# Fitting a nanobody to a glutaredoxin

How do you grip a surface that mixes rings with charges? At this site on a glutaredoxin domain-containing protein, two tyrosines, a cysteine and a proline lie among lysine, arginine and aspartate side chains. A binder has to cover the nonpolar parts without stranding the charged ones.

Target sequence: MASAFVKDTIKANKVVVFSKTYCPYCVKAKRALQQLTTNFHVVELDQRGDGDAIQDALLDLTGARSVPRVFVAGKFIGGGDDTAAKAASGELKTLLADVGAL

Starting nanobody: QVQLVESGGGLVQAGGSLRLSCAASGATSGLAAMTWFRQAPGKEREFVAAVILDDGDTTYLPSVKGRFTISRDNAKNTVYLQMSSLKPEDTAVYYCGGFVRSPTSPGDYHIYWGQGTQVTVSS

Here is the predicted structure of the unmutated complex.
Amino acid sequence: MASAFVKDTIKANKVVVFSKTYCPYCVKAKRALQQLTTNFHVVELDQRGDGDAIQDALLDLTGARSVPRVFVAGKFIGGGDDTAAKAASGELKTLLADVGAL
Amino acid sequence: QVQLVESGGGLVQAGGSLRLSCAASGATSGLAAMTWFRQAPGKEREFVAAVILDDGDTTYLPSVKGRFTISRDNAKNTVYLQMSSLKPEDTAVYYCGGFVRSPTSPGDYHIYWGQGTQVTVSS
Repeated sequence: MASAFVKDTIKANKVVVFSKTYCPYCVKAKRALQQLTTNFHVVELDQRGDGDAIQDALLDLTGARSVPRVFVAGKFIGGGDDTAAKAASGELKTLLADVGAL
Repeated sequence: QVQLVESGGGLVQAGGSLRLSCAASGATSGLAAMTWFRQAPGKEREFVAAVILDDGDTTYLPSVKGRFTISRDNAKNTVYLQMSSLKPEDTAVYYCGGFVRSPTSPGDYHIYWGQGTQVTVSS
């Protein structure tokens, strides 16, 4: 159930952030994306009953349960620090442009 | 268990300043980040500022950037929120949050909240 949800979500949306509303690393990632696009899908795990199961599925896909987990075109691009670094370098803008998410 | 104690709230005139403190105590060895949130009556809790303790990186709510500064005392597991140029819209209960790495679930964090400190800005 949770594994299928994660896979379906990252397939259906060009940009996905798995997040918790109170997590500063998640706020950092969302701020970095907001500077480049308004078209990113957020799943707030702390506002769902299945949040722990989703984190287990993200562990299998990305190697960690930590949030945020950021995906572009179905590919994991990193957590909060990685996303912010890619934004600062211009790499995030290039990734978003390549998939038509700008 | 981590305990968070906020202090420094109060009543201040618009344009004034306050400095909030949040002291973390207890099992703080895994403390990774500290945050400030605020909640005004009838509104949802709003992120204000955070510092990631590993690298000192800070993030601010856009409407407070330039007016509020989060800082830390490395020796005391204490963060501060220096608030200046205060406006009536800054009136809220301010909560400190602490993110502690889980020793048994790699990649997970436990969030601990303080009980809050009231900030009231009068016109």

All structures and binding outcomes here come from computer prediction, not experiment. Numbering runs sequentially along each chain, without an antibody scheme, and residues belong to the binder unless marked as the target's. Each mutant is built from, and compared with, the best design so far: the parent.

## p.Ile111Met

Ile111, in the CDR3 loop, rests against target Tyr22. Is the methionine mutant predicted to bind worse than the parent?

Result: No, better, and it becomes the parent. Met111 keeps that contact, while Phe99 takes over from Ala33 against target Tyr25. A flexible, unbranched chain may fit the Tyr22 ring more comfortably.

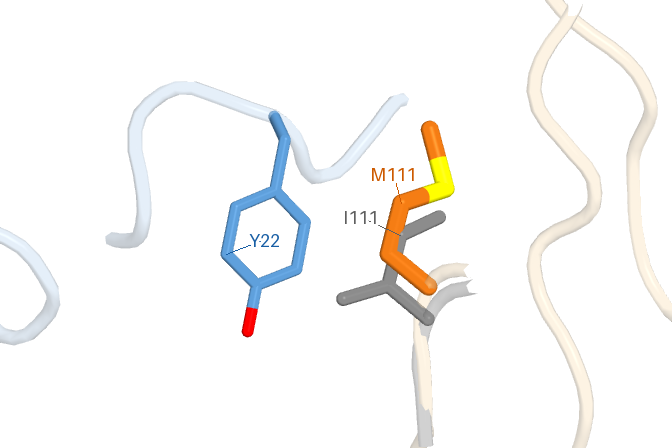
p.Ile111Met beside target Tyr22, with the old side chain gray, the new one orange and target residues blue. In every panel, a dashed line is a polar contact in that particular model; the text goes by what most predictions agree on, which may be fewer bonds.

## p.Ile52Val/p.Gly107Met

Ile52 in CDR2 touches target Pro24 and Tyr25, while Gly107 in CDR3 grazes target Arg65 and Ser66. Does this pair strengthen or weaken the modelled complex?

Result: It weakens it greatly, leaving no reliable binding geometry. Valine may cover too little, or methionine may crowd the target loop; the two cannot be separated.

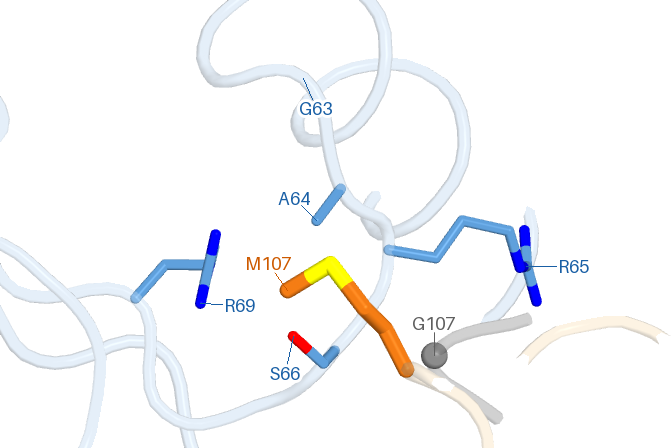
p.Gly107Met overlaid on the parent's pose, near target Arg65 and Ser66.

## p.Phe99Tyr/p.Arg101Lys

In CDR3, Phe99 spans target Tyr22, Cys23, Pro24 and Tyr25, while Arg101 has no lasting contact. Suppose both change: is binding predicted to drop?

Result: No, it is predicted to rise, and both carry forward. Tyr99 covers the same stretch, Lys101 stays clear, and Tyr109 leaves target Tyr25. The contacts don't explain the gain or say which substitution supplies it.

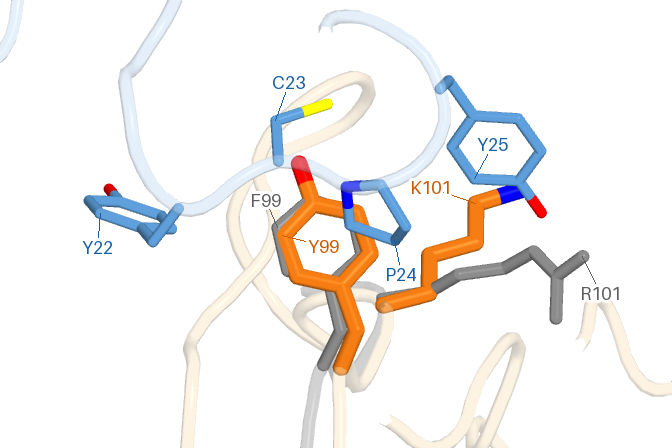
p.Phe99Tyr/p.Arg101Lys, with target Tyr22, Cys23, Pro24 and Tyr25.

## p.Ala32Gly

Ala32 in CDR1 brushes target Tyr25. Does removing its methyl group reduce predicted binding?

Result: Yes, so the parent stays. Gly32 still brushes the ring, but the binder shifts position, perhaps because glycine loosens the loop.

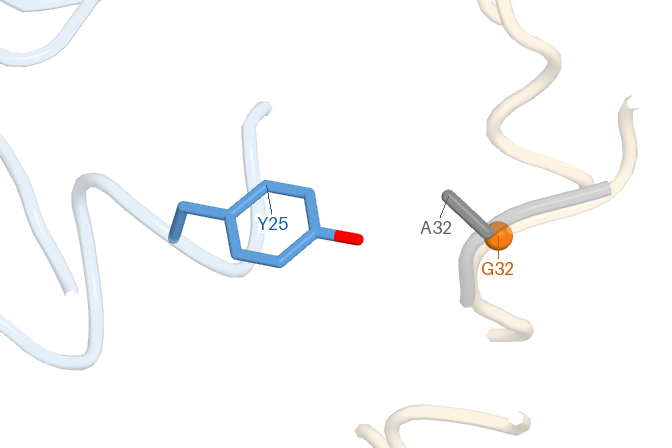
p.Ala32Gly beside target Tyr25.

## p.Ile52Leu/p.Ser105Pro/p.Pro106Arg

Ile52 lies against target Pro24 and Tyr25. In CDR3, Ser105 has no stable contact and Pro106 only skims target Arg65. Is this mutant a worse predicted binder?

Result: No, a better one, and it is the new parent. Leu52 keeps only target Tyr25, and Pro105 makes no steady contact. Arg106 forms a salt bridge with target Asp52 and lies along target Arg65 despite their like charges. That bridge is a plausible contributor, though three things change at once.

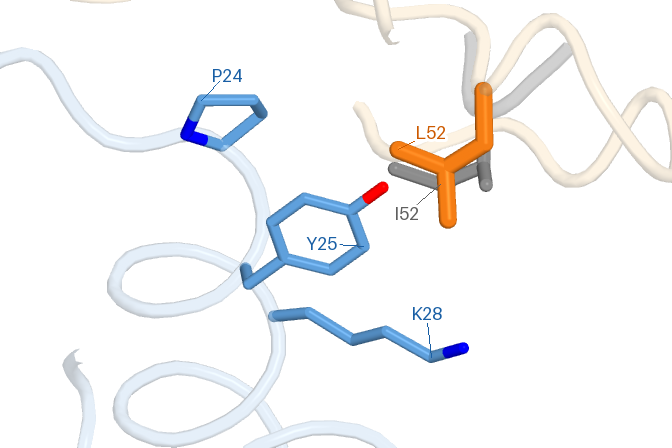
p.Ile52Leu with target Pro24, Tyr25 and Lys28.

## p.Met111Leu

Met111 leans on target Tyr22. Does leucine strengthen or weaken the predicted complex?

Result: It weakens it sharply and is dropped. Leu111 loses the ring and Arg106 loses its bridge, although Ala32 and Ala50 gain contacts with target Tyr25 and Pro24, respectively. Since isoleucine also trails methionine, shape and reach probably matter beyond hydrophobicity.

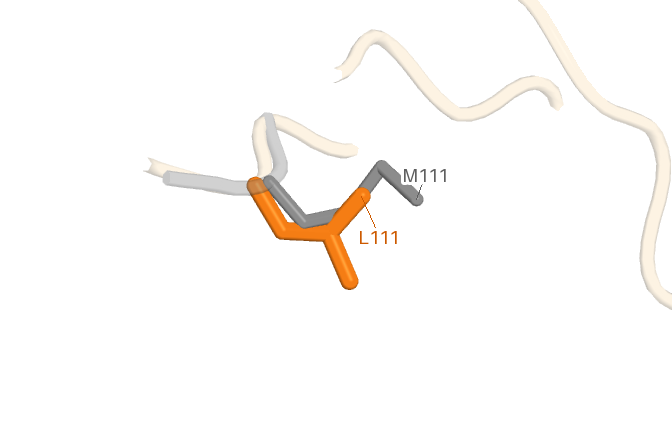
p.Met111Leu with the parent overlaid on the mutant's pose and no target residue in range.

## p.Tyr99Ile

Tyr99 covers target Tyr22 through Tyr25. With isoleucine there, is binding predicted to drop?

Result: Yes, steeply, and the model finds no convincing pose. A short, branched side chain probably cannot replace a broad ring.

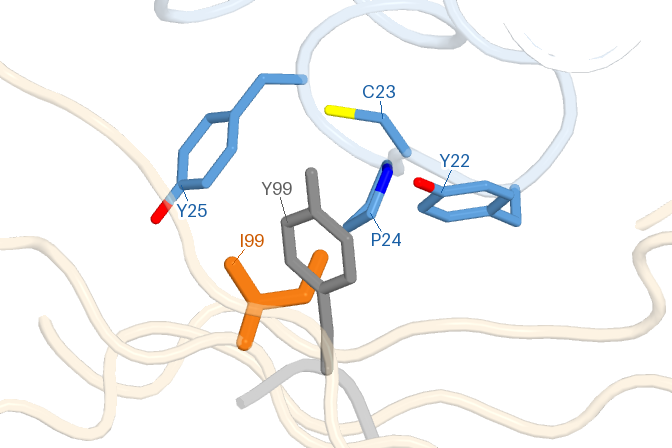
p.Tyr99Ile with target Tyr22, Cys23, Pro24 and Tyr25.

## p.Thr35Leu/p.Asp108Trp

Thr35 in CDR1 touches target Pro24. Asp108 in CDR3 bridges to target Arg65 while sitting near the like-charged target Asp52. Does this pair reduce computed binding?

Result: Yes, severely, with no trustworthy pose. Both add bulk and tryptophan removes a charge, so either could be responsible.

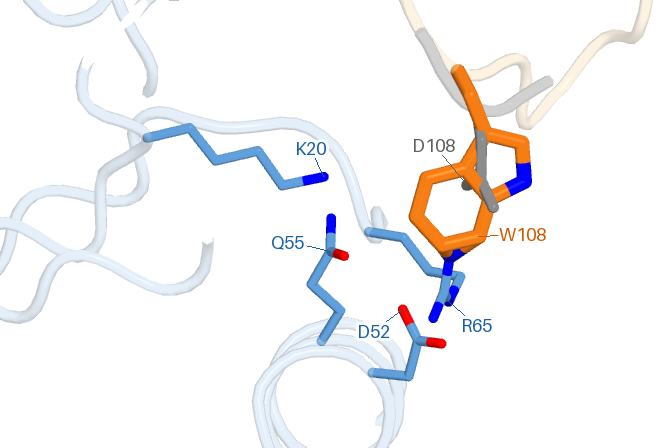
p.Asp108Trp near target Lys20, Asp52, Gln55 and Arg65.

## p.Asp57Thr

Asp57 in CDR2 forms a salt bridge with target Lys28. Is the threonine mutant predicted to be worse?

Result: Yes, far worse, and the parent stands. Thr57 meets target Arg31 instead. The lost charge is one suspect; threonine's branched shape is another.

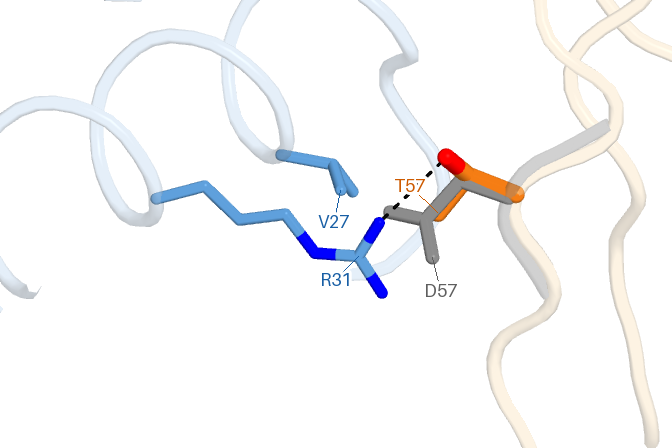
p.Asp57Thr near target Val27 and Arg31, with the parent overlaid on the mutant's pose.

## p.Leu52Ile

Leu52 touches target Tyr25. Does restoring isoleucine strengthen or weaken the modelled complex?

Result: Neither, to any clear degree, so leucine stays. Ile52 makes the same contact, suggesting that the earlier triple mutant owes its gain to the CDR3 substitutions.

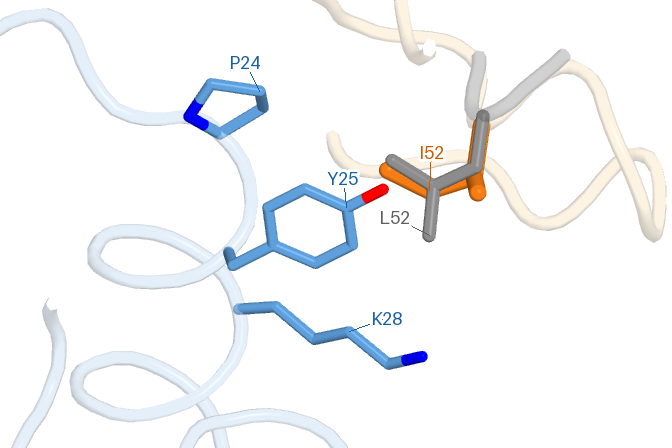
p.Leu52Ile with target Pro24, Tyr25 and Lys28.

## p.Asp57Ser

Asp57 still pairs with target Lys28. Assume serine replaces it: is binding predicted to fall?

Result: No, it should stay about level, and the parent is kept. Ser57 hydrogen-bonds to the lysine, which Leu52 now also touches. The charge therefore looks dispensable, and threonine's trouble more likely lies in its shape.

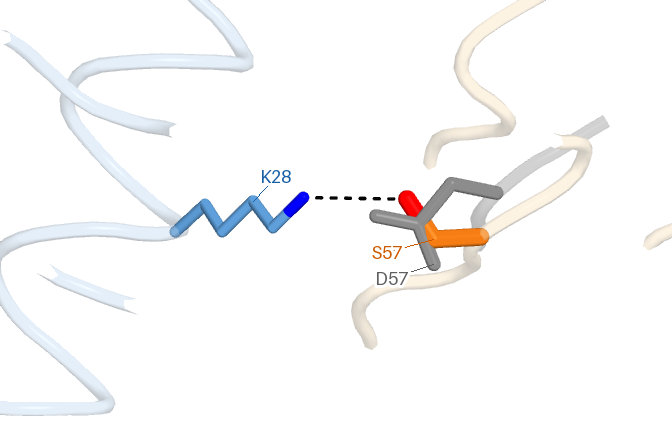
p.Asp57Ser beside target Lys28.

## p.Asp57Thr/p.Tyr99Gln/p.Asp108Asn

Asp57 and Asp108 pair with target Lys28 and Arg65, respectively, and Tyr99 covers target Tyr22 through Tyr25. Do three neutral, polar replacements reduce predicted binding?

Result: Yes, drastically, and no dependable pose emerges. Thr57 is already very costly alone, so this says little about the other two.

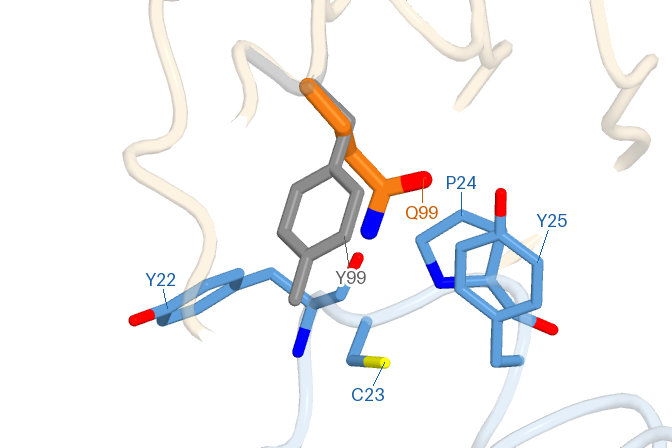
p.Tyr99Gln overlaid on the parent's pose, with target Tyr22 through Tyr25.

## p.Tyr99Leu

The Tyr99 ring reaches from target Tyr22 to Tyr25. Is leucine worse in the model?

Result: Yes, so tyrosine stays. Leu99 holds target Pro24 and Tyr25 but misses Tyr22 and Cys23, while Ala50 picks up target Pro24. Leucine costs less than isoleucine, yet apparently cannot span the patch.

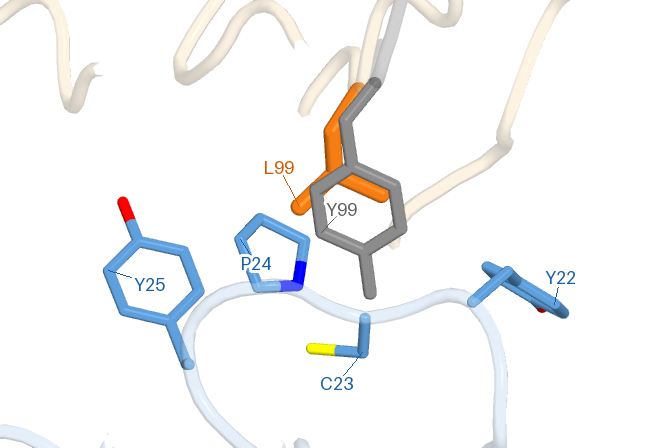
p.Tyr99Leu with target Tyr22, Cys23, Pro24 and Tyr25.

## p.Ala33Phe/p.Asp57Tyr/p.Arg106Glu

Ala33 in CDR1 touches target Pro24, while Asp57 and Arg106 bridge to target Lys28 and Asp52, respectively. Does this trio strengthen or weaken the computed complex?

Result: It weakens it greatly and is discarded. In a shifted pose, Phe33 meets target Tyr22, Pro24 and Tyr25, Tyr57 meets target Val27 and Lys28, and Glu106 meets target Leu59. Both bridges go, and Thr35, Phe47 and Tyr99 each lose a contact. The new packing seems not to compensate, though no single substitution can be blamed.

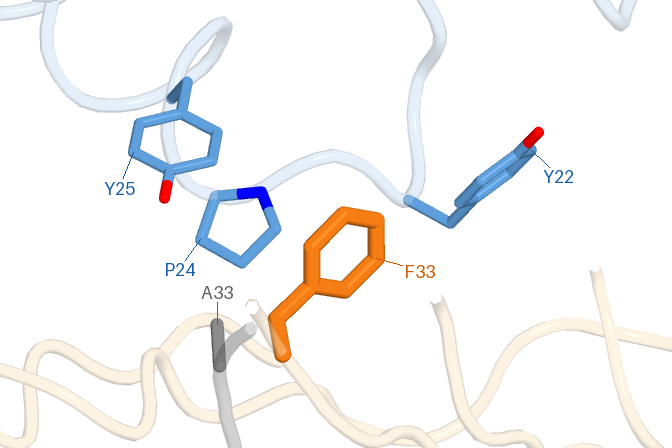
p.Ala33Phe with target Tyr22, Pro24 and Tyr25.

## p.Thr59Ile

Thr59 in CDR2 sits at the fringe of target Val27, Lys28 and Arg31. With isoleucine there, is binding expected to drop?

Result: No, it is expected to rise, giving a new parent. Ile59 settles against target Lys28, probably using the hydrocarbon stem that carries the lysine's charge.

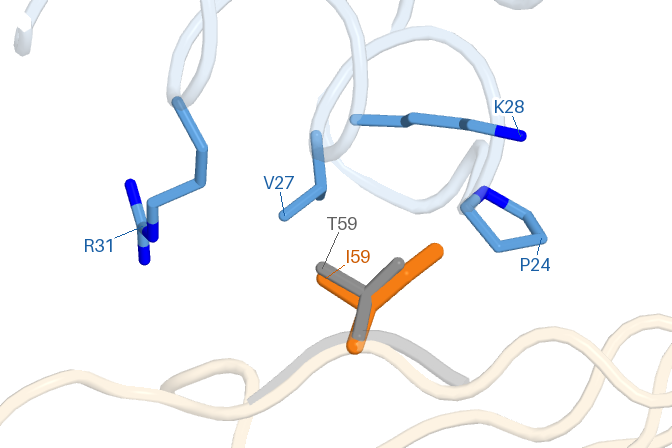
p.Thr59Ile with target Pro24, Val27, Lys28 and Arg31.

## p.Tyr99Leu/p.Asp108Leu

Tyr99 lies across target Tyr22 through Tyr25, and Asp108 pairs with target Arg65. Do two leucines reduce predicted binding?

Result: Yes, heavily, and the pose becomes uncertain. Leu99 alone did less harm in the previous parent, so a nonpolar group at 108 probably adds to the damage.

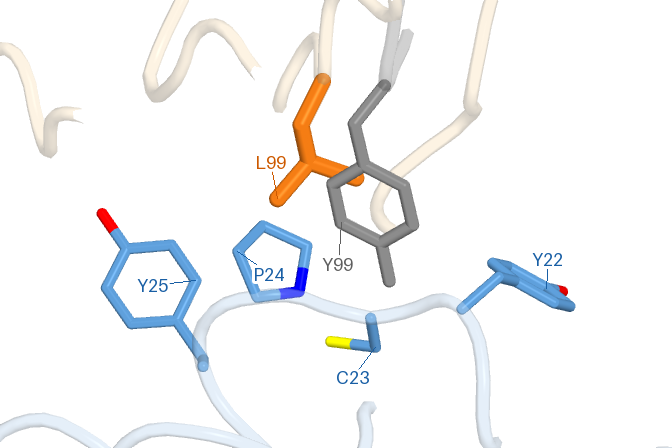
p.Tyr99Leu with target Tyr22 through Tyr25.

## p.Asp108Gly

Asp108 sits between an attractive target Arg65 and a repulsive target Asp52. Is the glycine mutant a worse predicted binder?

Result: Yes, and aspartate is retained. Gly108 has no lasting contact, and Arg106 also loses its bridge to target Asp52. The charges seem to work as a network, with Asp108 perhaps helping to position Arg106.

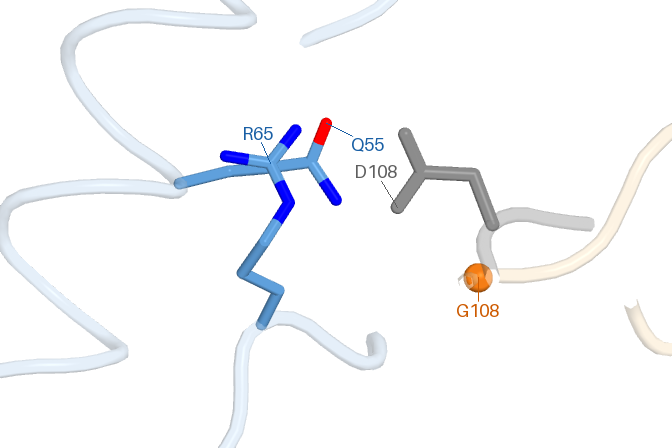
p.Asp108Gly near target Gln55 and Arg65.

## p.Arg106Thr

Arg106 bridges to target Asp52 and runs alongside target Arg65. Does threonine strengthen or weaken the modelled complex?

Result: It weakens it, so arginine stays. Thr106 touches target Leu59 instead, and Ala33 loses target Pro24. This supports the idea that arginine's reach and charge outweigh the nearby repulsion.

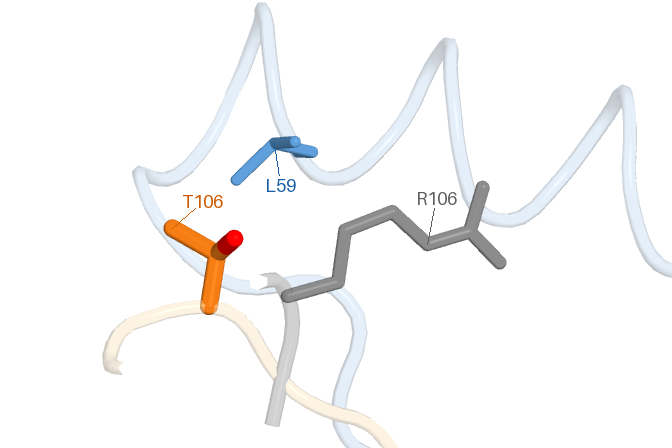
p.Arg106Thr near target Leu59, with the parent overlaid on the mutant's pose.

## p.Leu52Tyr

In the current parent, Leu52 touches target Pro24, Tyr25 and Lys28. If it becomes tyrosine, is binding predicted to drop?

Result: No, it is predicted to rise, and the substitution is kept. Tyr52 preserves those contacts and hydrogen-bonds to the backbone of target Pro24, while Ile59 gains target Arg31. Tyrosine likely helps by combining a packing surface with a polar anchor.

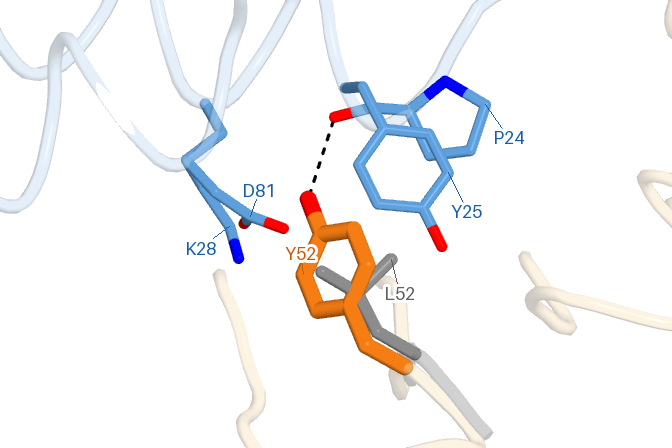
p.Leu52Tyr with target Pro24, Tyr25, Lys28 and Asp81.

## What this target wants

The best design is p.Ile52Tyr/p.Thr59Ile/p.Phe99Tyr/p.Arg101Lys/p.Ser105Pro/p.Pro106Arg/p.Ile111Met. It is predicted to bind far better than the starting nanobody, with a confidently modelled interface.

Final sequence: QVQLVESGGGLVQAGGSLRLSCAASGATSGLAAMTWFRQAPGKEREFVAAVYLDDGDTIYLPSVKGRFTISRDNAKNTVYLQMSSLKPEDTAVYYCGGYVKSPTPRGDYHMYWGQGTQVTVSS

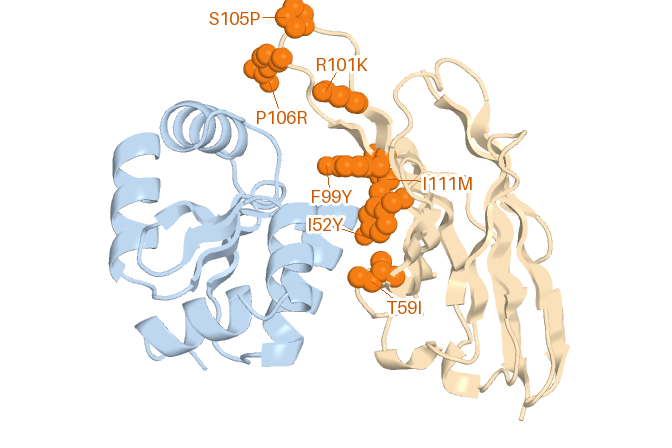
The final complex, with the target pale blue, the binder pale orange and side chains that differ from the start as orange spheres.

The predictions favor covering target Tyr22 through Tyr25 with an aromatic ring at 99, tyrosine at 52 and methionine at 111. Framework residues Phe37 and Trp113 also meet target Tyr22, and the small Ala32, Ala33 and Thr35 fit around target Tyr25 and Pro24. Along the target helix, they favor a hydrophobic side chain at 59, which reaches target Val27, Lys28 and Arg31.

At the charged edge, they favor Arg106 and Asp108, paired with target Asp52 and Arg65, respectively. Position 57 accepts aspartate or serine, and its salt bridge is absent from the final model.

They argue against aliphatic replacements at 99, leucine at 111, threonine at 57, glycine at 32, and removing either charge at 106 or 108. Extra bulk at 33, 35 or 107 is suspect too, though it was only tried alongside other substitutions.